# Designing a nanobody against a cupin protein

The target is a cupin type-2 domain-containing protein from Actinomycetes, and the sequence shown may be just one of its domains.

Target sequence: MLSREIVMDQKLPEPLAVQRVEIRRITIAPGYAAGLHVHNGPVFGSIETGSAVYQVEGEAETVLRPGDVFYEPEGVRVARFDAREDGVTFLGYFLLADGVNAELVIPTT

Starting nanobody (VHH): QVQLQESGGGLVQAGGSLRLSCAASGNPYHLIFMGWYRQAPGKEREFVAAISYYGSTNYADSVKGRFTISRDNAKNTVYLQMNSLKPEDTAVYYCASGSLRYWGQGTQVTVSS

This is the structural model for those sequences.
């Protein structure tokens, strides 16, 4: 039997000329708080193990668990991506235009 | 919204040098990546050089060792120093940001043999 389900259908704010997709497996230690950050491109991800608190600045926080997917928009202040007591491991999918490398910026304010 | 304005293009003899500038304004989170691209007549636009907010760079193989990208974050300006120019470098040069969503209007570089 084959079963299919849409887990996410995310519209980007603008068309993006993607030339590369870089996938990283990322592990965050239990209780580690990643803090405020901004990505230079859209990031999609999928939780493999553990859990994390996810929050865009100014919005309600959510808890991401195994099987959950998430989206971090380009240029948006992400306040939290914090591993909970069991840590978190996830795949991050970085959609990149030609010549662009994934970069994370930590705002000073 | 981001606005990008290139300057510094012109006519130069082979072996010569030019320095391009790209003045940027607008949302700073869309100016993290900045890069230079070029398009010669009848060809597709191609990558030349890129610089991250923190200063890390990358270059197309065809320009490595001859071109240097730099940025001044206080002025929101990116530069492309082009040395040892060849006729093959003749193109319109464009500044880009925001995952290539924002482009300047371009500046012509012509390298005579």
């Amino acid at each position: 039997m084959l079963s299919r389900e849409i887990v996410m259908d995310q519209k980007l704010p603008e068309p993006l000329a993607v030339q590369r997709v870089e996938i990283r497996r990322i592990t965050i230690a239990p209780g580690y708080a990643a803090g405020l950050h901004v990505h230079n491109g859209p990031v999609f991800g999928s939780i493999e193990t553990g859990s994390a608190v996810y929050q865009v600045e100014g919005e309600a926080e959510t808890v991401l668990r195994p099987g959950d997917v998430f989206y971090e928009p380009e240029g948006v202040r992400v306040a939290r991506f914090d591993a909970r007591e069991d840590g978190v491991t996830f795949l991050g999918y970085f959609l990149l235009a030609d010549g662009v490398n994934a970069e994370l910026v930590i705002p000073t304010t | 919204q981001v606005q990008l304005q290139e300057s510094g293009g012109g006519l130069v003899q082979a072996g010569g040098s030019l320095r391009l500038s790209c003045a940027a304004s607008g949302n700073p989170y869309h100016l993290i990546f900045m890069g230079w691209y070029r398009q010669a007549p009848g060809k597709e636009r191609e990558f030349v050089a890129a610089i991250s907010y923190y200063g890390s760079t990358n270059y197309a193989d065809s320009v490595k060792g001859r071109f240097t990208i730099s940025r001044d974050n206080a002025k929101n300006t990116v530069y492309l120093q082009m040395n040892s120019l060849k006729p093959e470098d003749t193109a319109v040069y464009y500044c880009a940001s925001g995952s290539l969503r924002y482009w300047g209007q371009g500046t012509q570089v012509t390298v005579s043999s």

The site spans target Glu14 to Leu16, Val38 to Gly41, Glu74, Gly75, Arg77, and Ala97 to Pro107. It consists mostly of loops, with strand segments at Val38 to His39 and Glu103 to Val105. Numbering is sequential along each chain and follows no antibody scheme.

All structures and binding effects here are computed, not measured. Each design is made from, and compared with, the best design so far.

## 1. Y53Q/S99G

Problem: How does the nanobody fare with Y53Q/S99G, in CDR2 and CDR3?

Solution: It is predicted to bind far worse. Binder residue 53 loses its backbone hydrogen bond to target Glu103 and most of its packing on Val105. Glycine gives up binder Ser99's hydrogen bonds to target Glu74 and the Asn40 backbone, and may also loosen the loop. Either mutation could be responsible.

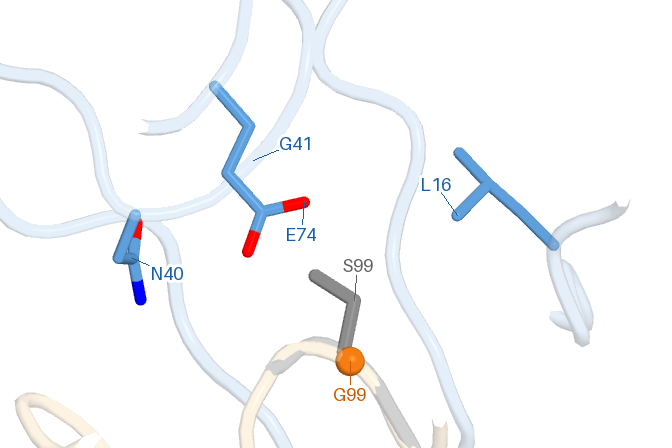
S99G, with the old side chain gray, the new residue orange, and target Leu16, Asn40, Gly41 and Glu74 blue. In every panel, a dashed line is a polar contact in that particular model; a bond that most other predictions lack is treated as absent in the text.

## 2. H30N

Problem: What does H30N do in CDR1?

Solution: It is computed to be neutral and is not kept. Binder His30 only grazes target Glu74 and Gly75, and asparagine grazes Glu74, so little changes.

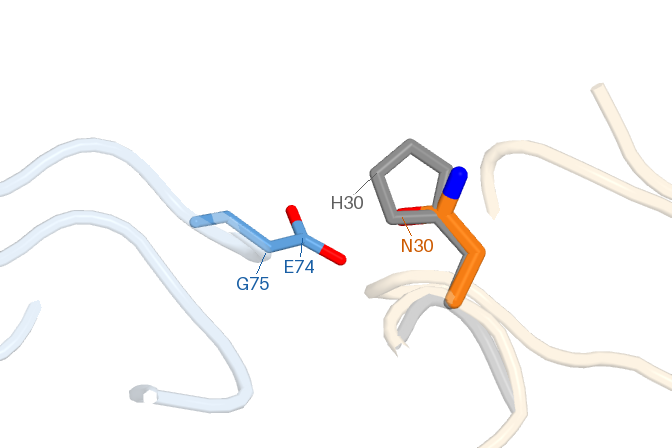
H30N beside target Glu74 and Gly75.

## 3. Y29L

Problem: Y29L makes an aromatic CDR1 residue aliphatic. What follows?

Solution: The design is expected to be a much weaker binder. Binder Tyr29 lies against target Val38, Gly75, Arg77 and Pro107 and hydrogen-bonds to Arg77. The leucine variant cannot be placed reliably, suggesting that hydrophobicity alone is insufficient here.

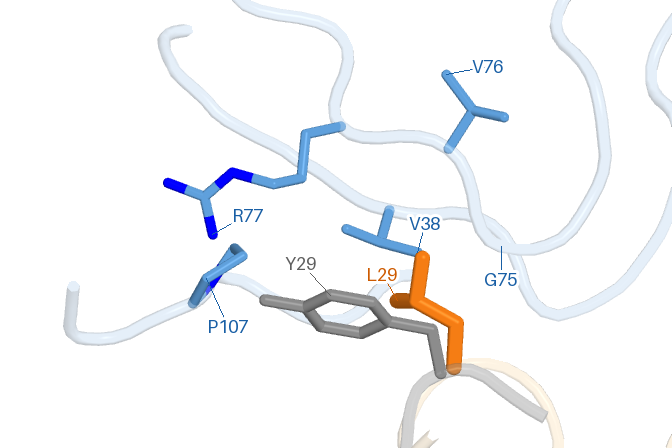
Y29L overlaid on the earlier pose, with target Val38, Gly75, Arg77 and Pro107.

## 4. S52K

Problem: What happens when S52K adds a positive charge to CDR2?

Solution: The mutation is predicted to diminish binding greatly. Binder Ser52 just brushes target Glu103. Lysine might in principle pair with that acid, but no dependable complex emerges, perhaps because its long, charged chain fits poorly.

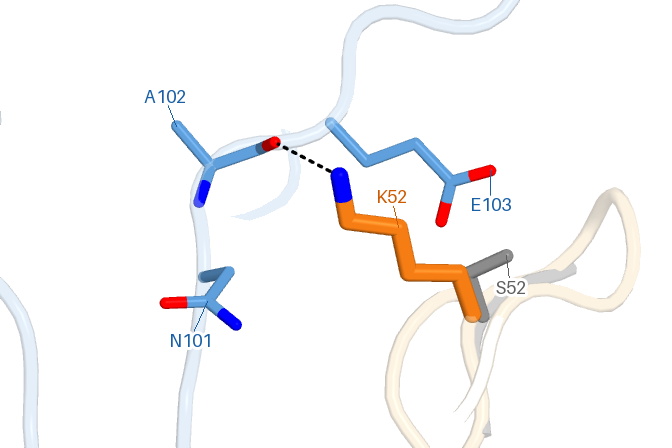
S52K near target Asn101, Ala102 and Glu103.

## 5. Y29F

Problem: Y29F removes one hydroxyl from CDR1. What is the effect?

Solution: It is computed to be highly unfavorable, leaving the binding geometry uncertain. Phenylalanine retains the ring, so the hydroxyl of binder Tyr29 appears important, probably through the hydrogen bond to target Arg77.

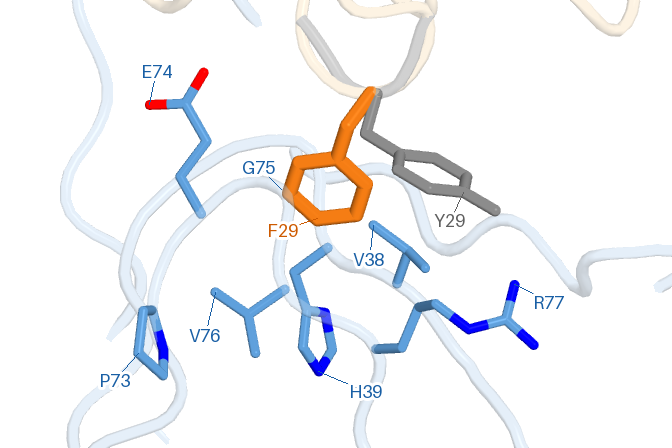
Y29F superimposed on the earlier pose, with target Val38, Gly75 and Arg77.

## 6. R101N

Problem: How does R101N in CDR3 affect binding?

Solution: The design is predicted to bind worse. Binder Arg101 rests against target Glu14 and forms a salt bridge with Glu74, and the short, neutral asparagine does neither. Binder Ser99 also loses its hydrogen bond to target Glu74, although binder His30 gains one. This acidic patch seems to suit a long, positive side chain at 101.

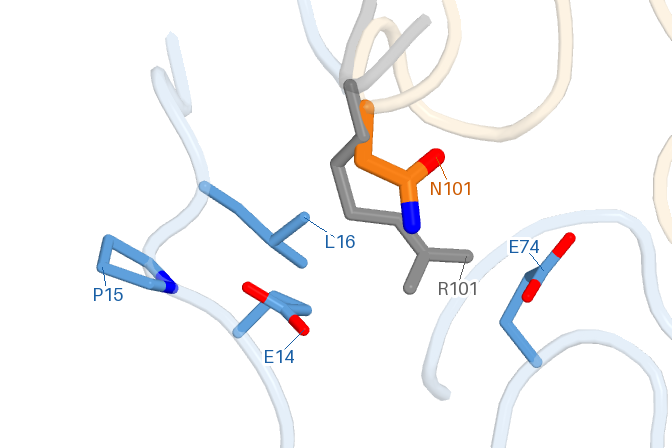
R101N with target Glu14, Leu16 and Glu74.

## 7. Y53F/S99L

Problem: Y53F/S99L makes CDR2 and CDR3 less polar. What results?

Solution: Predicted binding is about the same, and the pair is not kept. Binder Phe53 has no lasting target contact, while Leu99 trades serine's hydrogen bonds for packing against target Leu16, Gly41 and Glu74. Such packing, unavailable to glycine in design 1, may offset the losses.

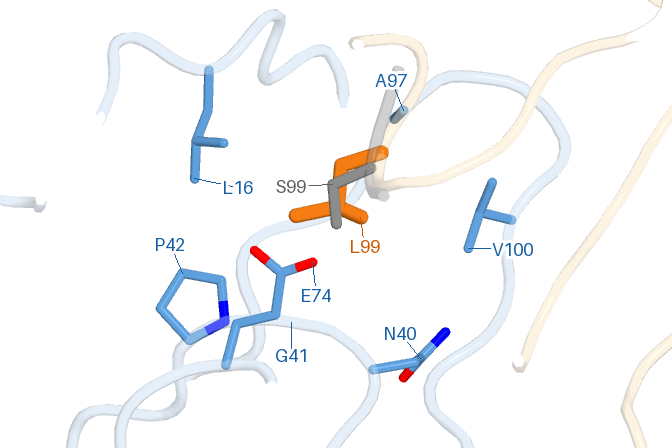
S99L among target Leu16, Asn40, Gly41 and Glu74.

## 8. Y29N/N58Y

Problem: What comes of Y29N/N58Y, in CDR1 and CDR2?

Solution: A far weaker binder is expected, with no reliable placement. Binder Asn58 only skims target Gly99 and Asn101 beforehand. Losing binder Tyr29 could explain the result by itself, so the effect of N58Y stays unknown.

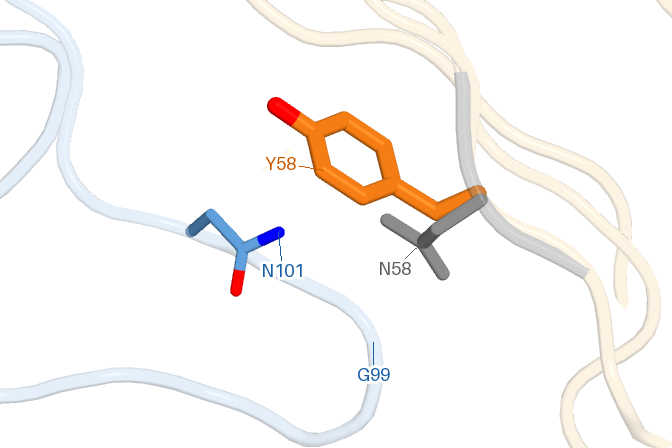
N58Y overlaid on the earlier pose, beside target Gly99 and Asn101.

## 9. Y29P/S99N

Problem: How does Y29P/S99N, in CDR1 and CDR3, compare?

Solution: The pair is computed to be very unfavorable and gives no trustworthy pose. Proline lacks binder Tyr29's ring and hydroxyl and constrains the backbone. Whether asparagine could replace binder Ser99's bonds to target Asn40 and Glu74 remains unresolved.

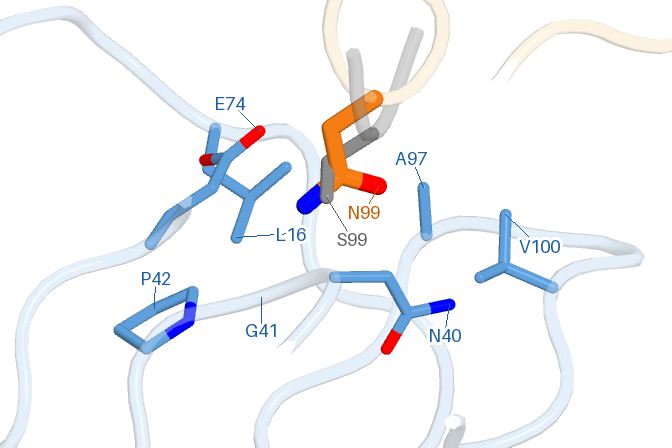
S99N near target Leu16, Asn40 and Glu74.

## 10. Y54I

Problem: Y54I puts a branched side chain in CDR2. What happens?

Solution: The design is predicted to bind much worse. Binder Tyr54 sits against target Val105 and hydrogen-bonds to the Ile106 backbone. An isoleucine side chain cannot make that bond, which may be why the variant finds no convincing pose.

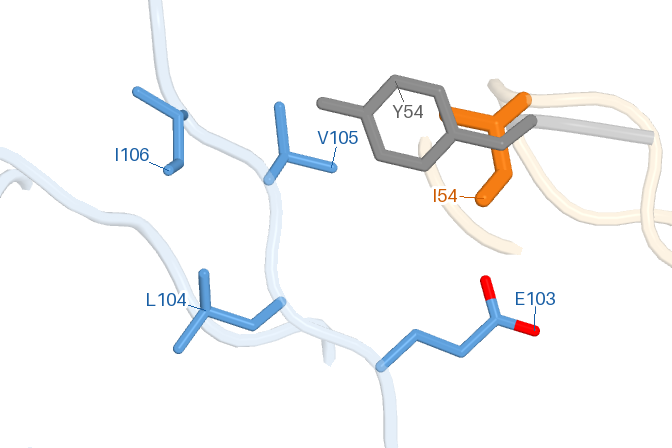
Y54I alongside target Glu103, Val105 and Ile106.

## 11. H30R

Problem: What does a positive charge from H30R do in CDR1?

Solution: It is computed to be neutral, so the starting nanobody remains the best design so far. Where histidine made little contact, binder Arg30 forms salt bridges with target Glu14 and Glu74, and binder Arg101 adds one with Glu14. The cost of stripping water from these charges may cancel the gain.

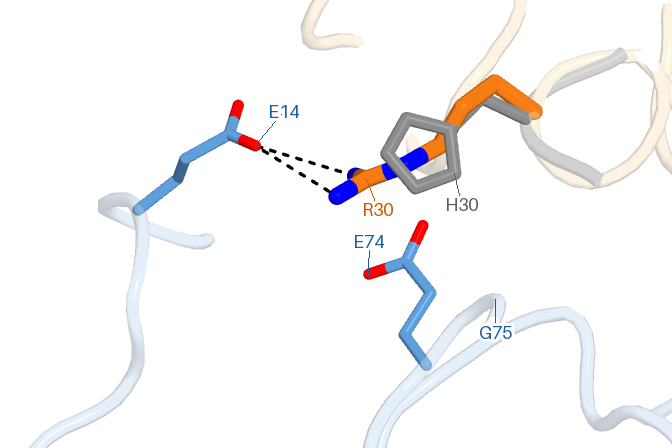
H30R with target Glu14, Glu74 and Gly75.

## 12. H30F

Problem: What does a nonpolar ring from H30F do at the same position?

Solution: It is predicted to boost binding, and this becomes the best design so far. Binder Phe30 packs against target Glu74 and Gly75, which histidine only grazed. Glycine leaves the backbone accessible to a flat ring, and covering it seems more useful than the polar groups of asparagine or arginine.

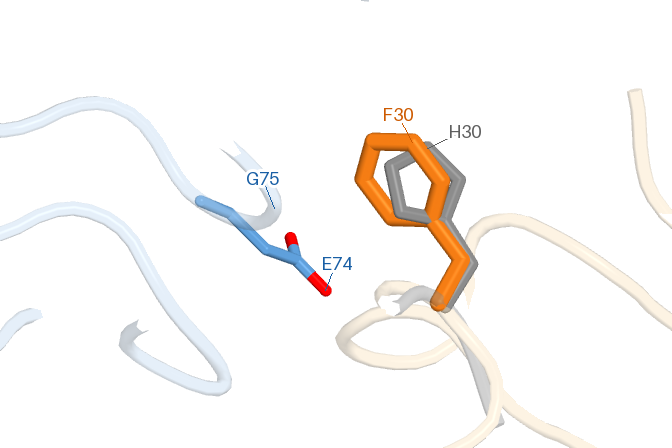
H30F beside target Glu74 and Gly75.

## 13. L100N

Problem: With H30F in place, how does L100N in CDR3 fare?

Solution: The design is expected to bind about equally and is not kept. Asparagine preserves leucine's contact with target Ala97 and adds a hydrogen bond to the Asp98 backbone. Binder Tyr53 meanwhile loses its backbone bond to target Glu103, possibly evening the balance.

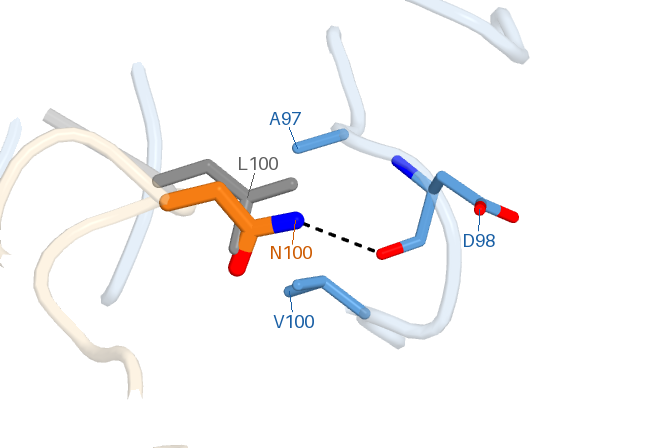
L100N near target Ala97, Asp98 and Val100.

## 14. S52L/Y53R

Problem: What is the effect of S52L/Y53R, at neighboring CDR2 positions?

Solution: Predicted binding hardly changes, and neither mutation is carried forward. Binder Leu52 packs against target Asn101 and Glu103, where serine made little contact. Binder Arg53 retains tyrosine's backbone bond to target Glu103 and contact with Val105, suggesting that position 53 does not require a ring.

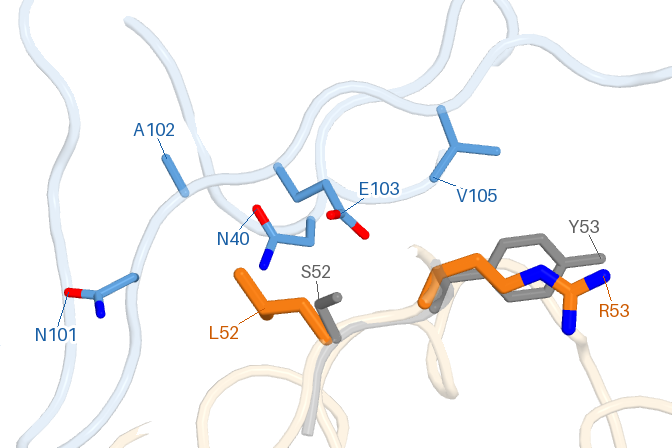
S52L/Y53R with target Asn101, Glu103 and Val105.

## 15. F33V/S52G

Problem: F33V/S52G shrinks residues in CDR1 and CDR2. What follows?

Solution: The design is predicted to bind far better and becomes the best design so far. Binder Phe33 lay against target Gly99 and Val100, whereas valine meets Asn40, Val100 and Glu103. Binder Gly52, like serine, scarcely reaches target Glu103.

Binder Ser56 and Asn58 gain hydrogen bonds to target Glu103 and the Gly99 backbone, respectively, and binder Tyr29 reaches target Val105. Target Glu103 loses its packing with binder Ile32 and its bond to binder Tyr53. Smaller residues may let the loops settle into a better fit, but neither mutation can be credited alone.

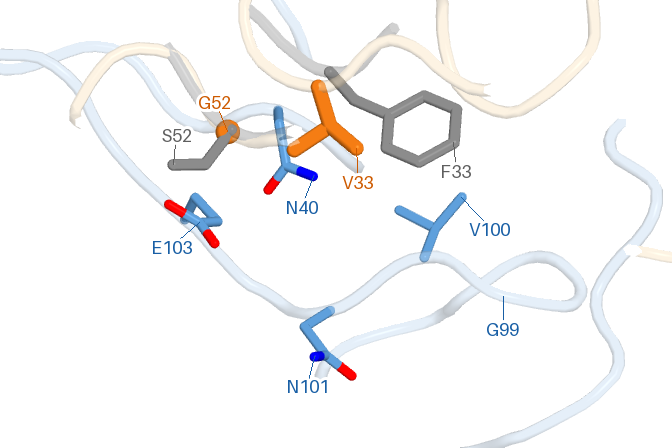
F33V/S52G among target Asn40, Gly99, Val100 and Glu103.

## 16. I32Y

Problem: How does this design respond to I32Y in CDR1?

Solution: The mutation is predicted to diminish binding sharply. Tyrosine keeps isoleucine's contacts with target Val38 and Val105 but loses Asn40. Binder Tyr53 regains its bond to target Glu103, yet binder Tyr29 loses target Val105 and Pro107, suggesting that the larger ring displaces it.

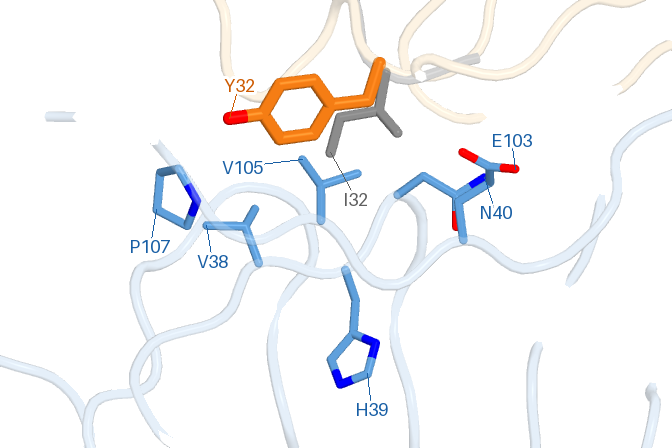
I32Y with target Val38, Asn40, Val105 and Pro107.

## 17. S56N

Problem: What does S56N do in CDR2?

Solution: It is computed to be neutral and is not kept. Asparagine loses serine's hydrogen bond to target Glu103, while binder Arg101 gains a salt bridge with target Glu14. The lost bond may be minor, or the bridge may compensate.

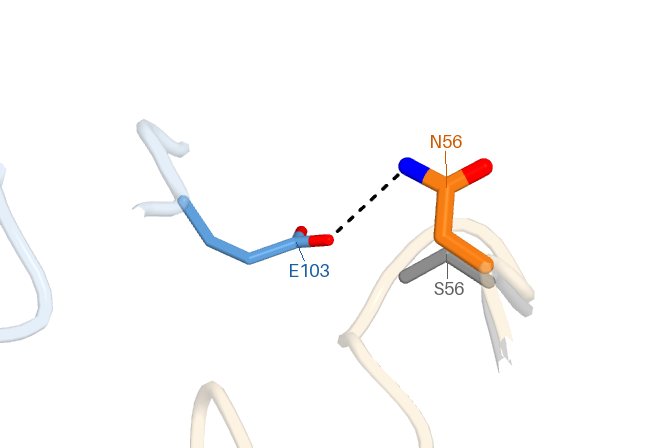
S56N beside target Glu103.

## 18. Y29R/I32V

Problem: What results from Y29R/I32V, both in CDR1?

Solution: The design is expected to be a much weaker binder. Binder Arg29 still meets target Gly75 and Arg77, but loses Val38, Val105, Pro107 and the hydrogen bond to Arg77. Binder Val32 also loses target Val38, and binder Phe30 loses target Gly75. Uncovering the hydrophobic patch is a likely cause, with each mutation's share unknown.

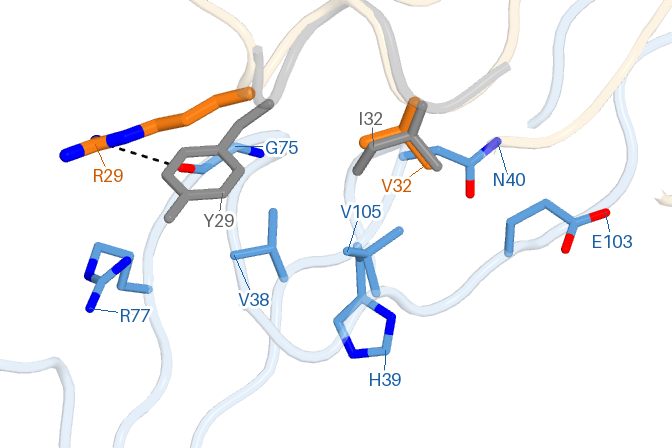
Y29R/I32V with target Val38, Gly75, Arg77 and Val105.

## The final design

The overall best is design 15, carrying H30F/F33V/S52G. It is predicted to bind far better than the starting nanobody, and its interface is modelled with confidence.

Final sequence: QVQLQESGGGLVQAGGSLRLSCAASGNPYFLIVMGWYRQAPGKEREFVAAIGYYGSTNYADSVKGRFTISRDNAKNTVYLQMNSLKPEDTAVYYCASGSLRYWGQGTQVTVSS

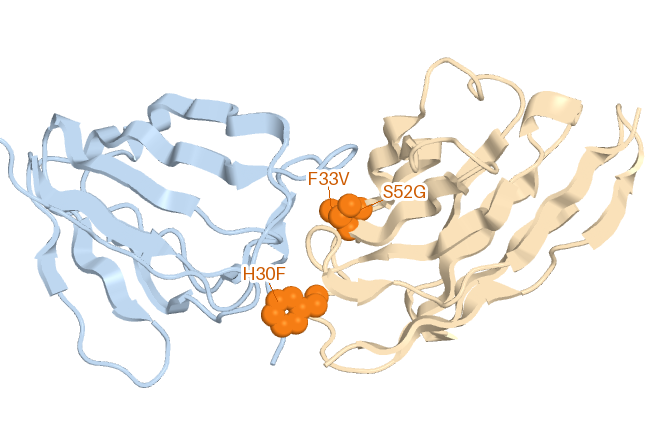
The final complex, with the target pale blue, the binder pale orange, and side chains that differ from the start as orange spheres.

## What this target wants from a binder

The predictions favor two binder tyrosines. Tyr29 covers the patch around target Val38 and Pro107 and hydrogen-bonds to Arg77, while binder Tyr54 engages target Val105 and the Ile106 backbone.

They also favor a nonpolar ring at binder position 30 against target Glu74 and Gly75, isoleucine at binder 32, and compact valine at 33 together with glycine at 52. Binder position 101 appears to suit a long, positive side chain facing target Glu14 and Glu74. Binder positions 53, 56, 99 and 100 tolerate some changes.

The predictions argue against replacing binder Tyr29, even with phenylalanine, and against Y54I, I32Y, S52K, R101N and the pair Y53Q/S99G. Extra salt bridges or hydrogen bonds do not guarantee better predicted binding, and the gains here seem to come mainly from a better fit.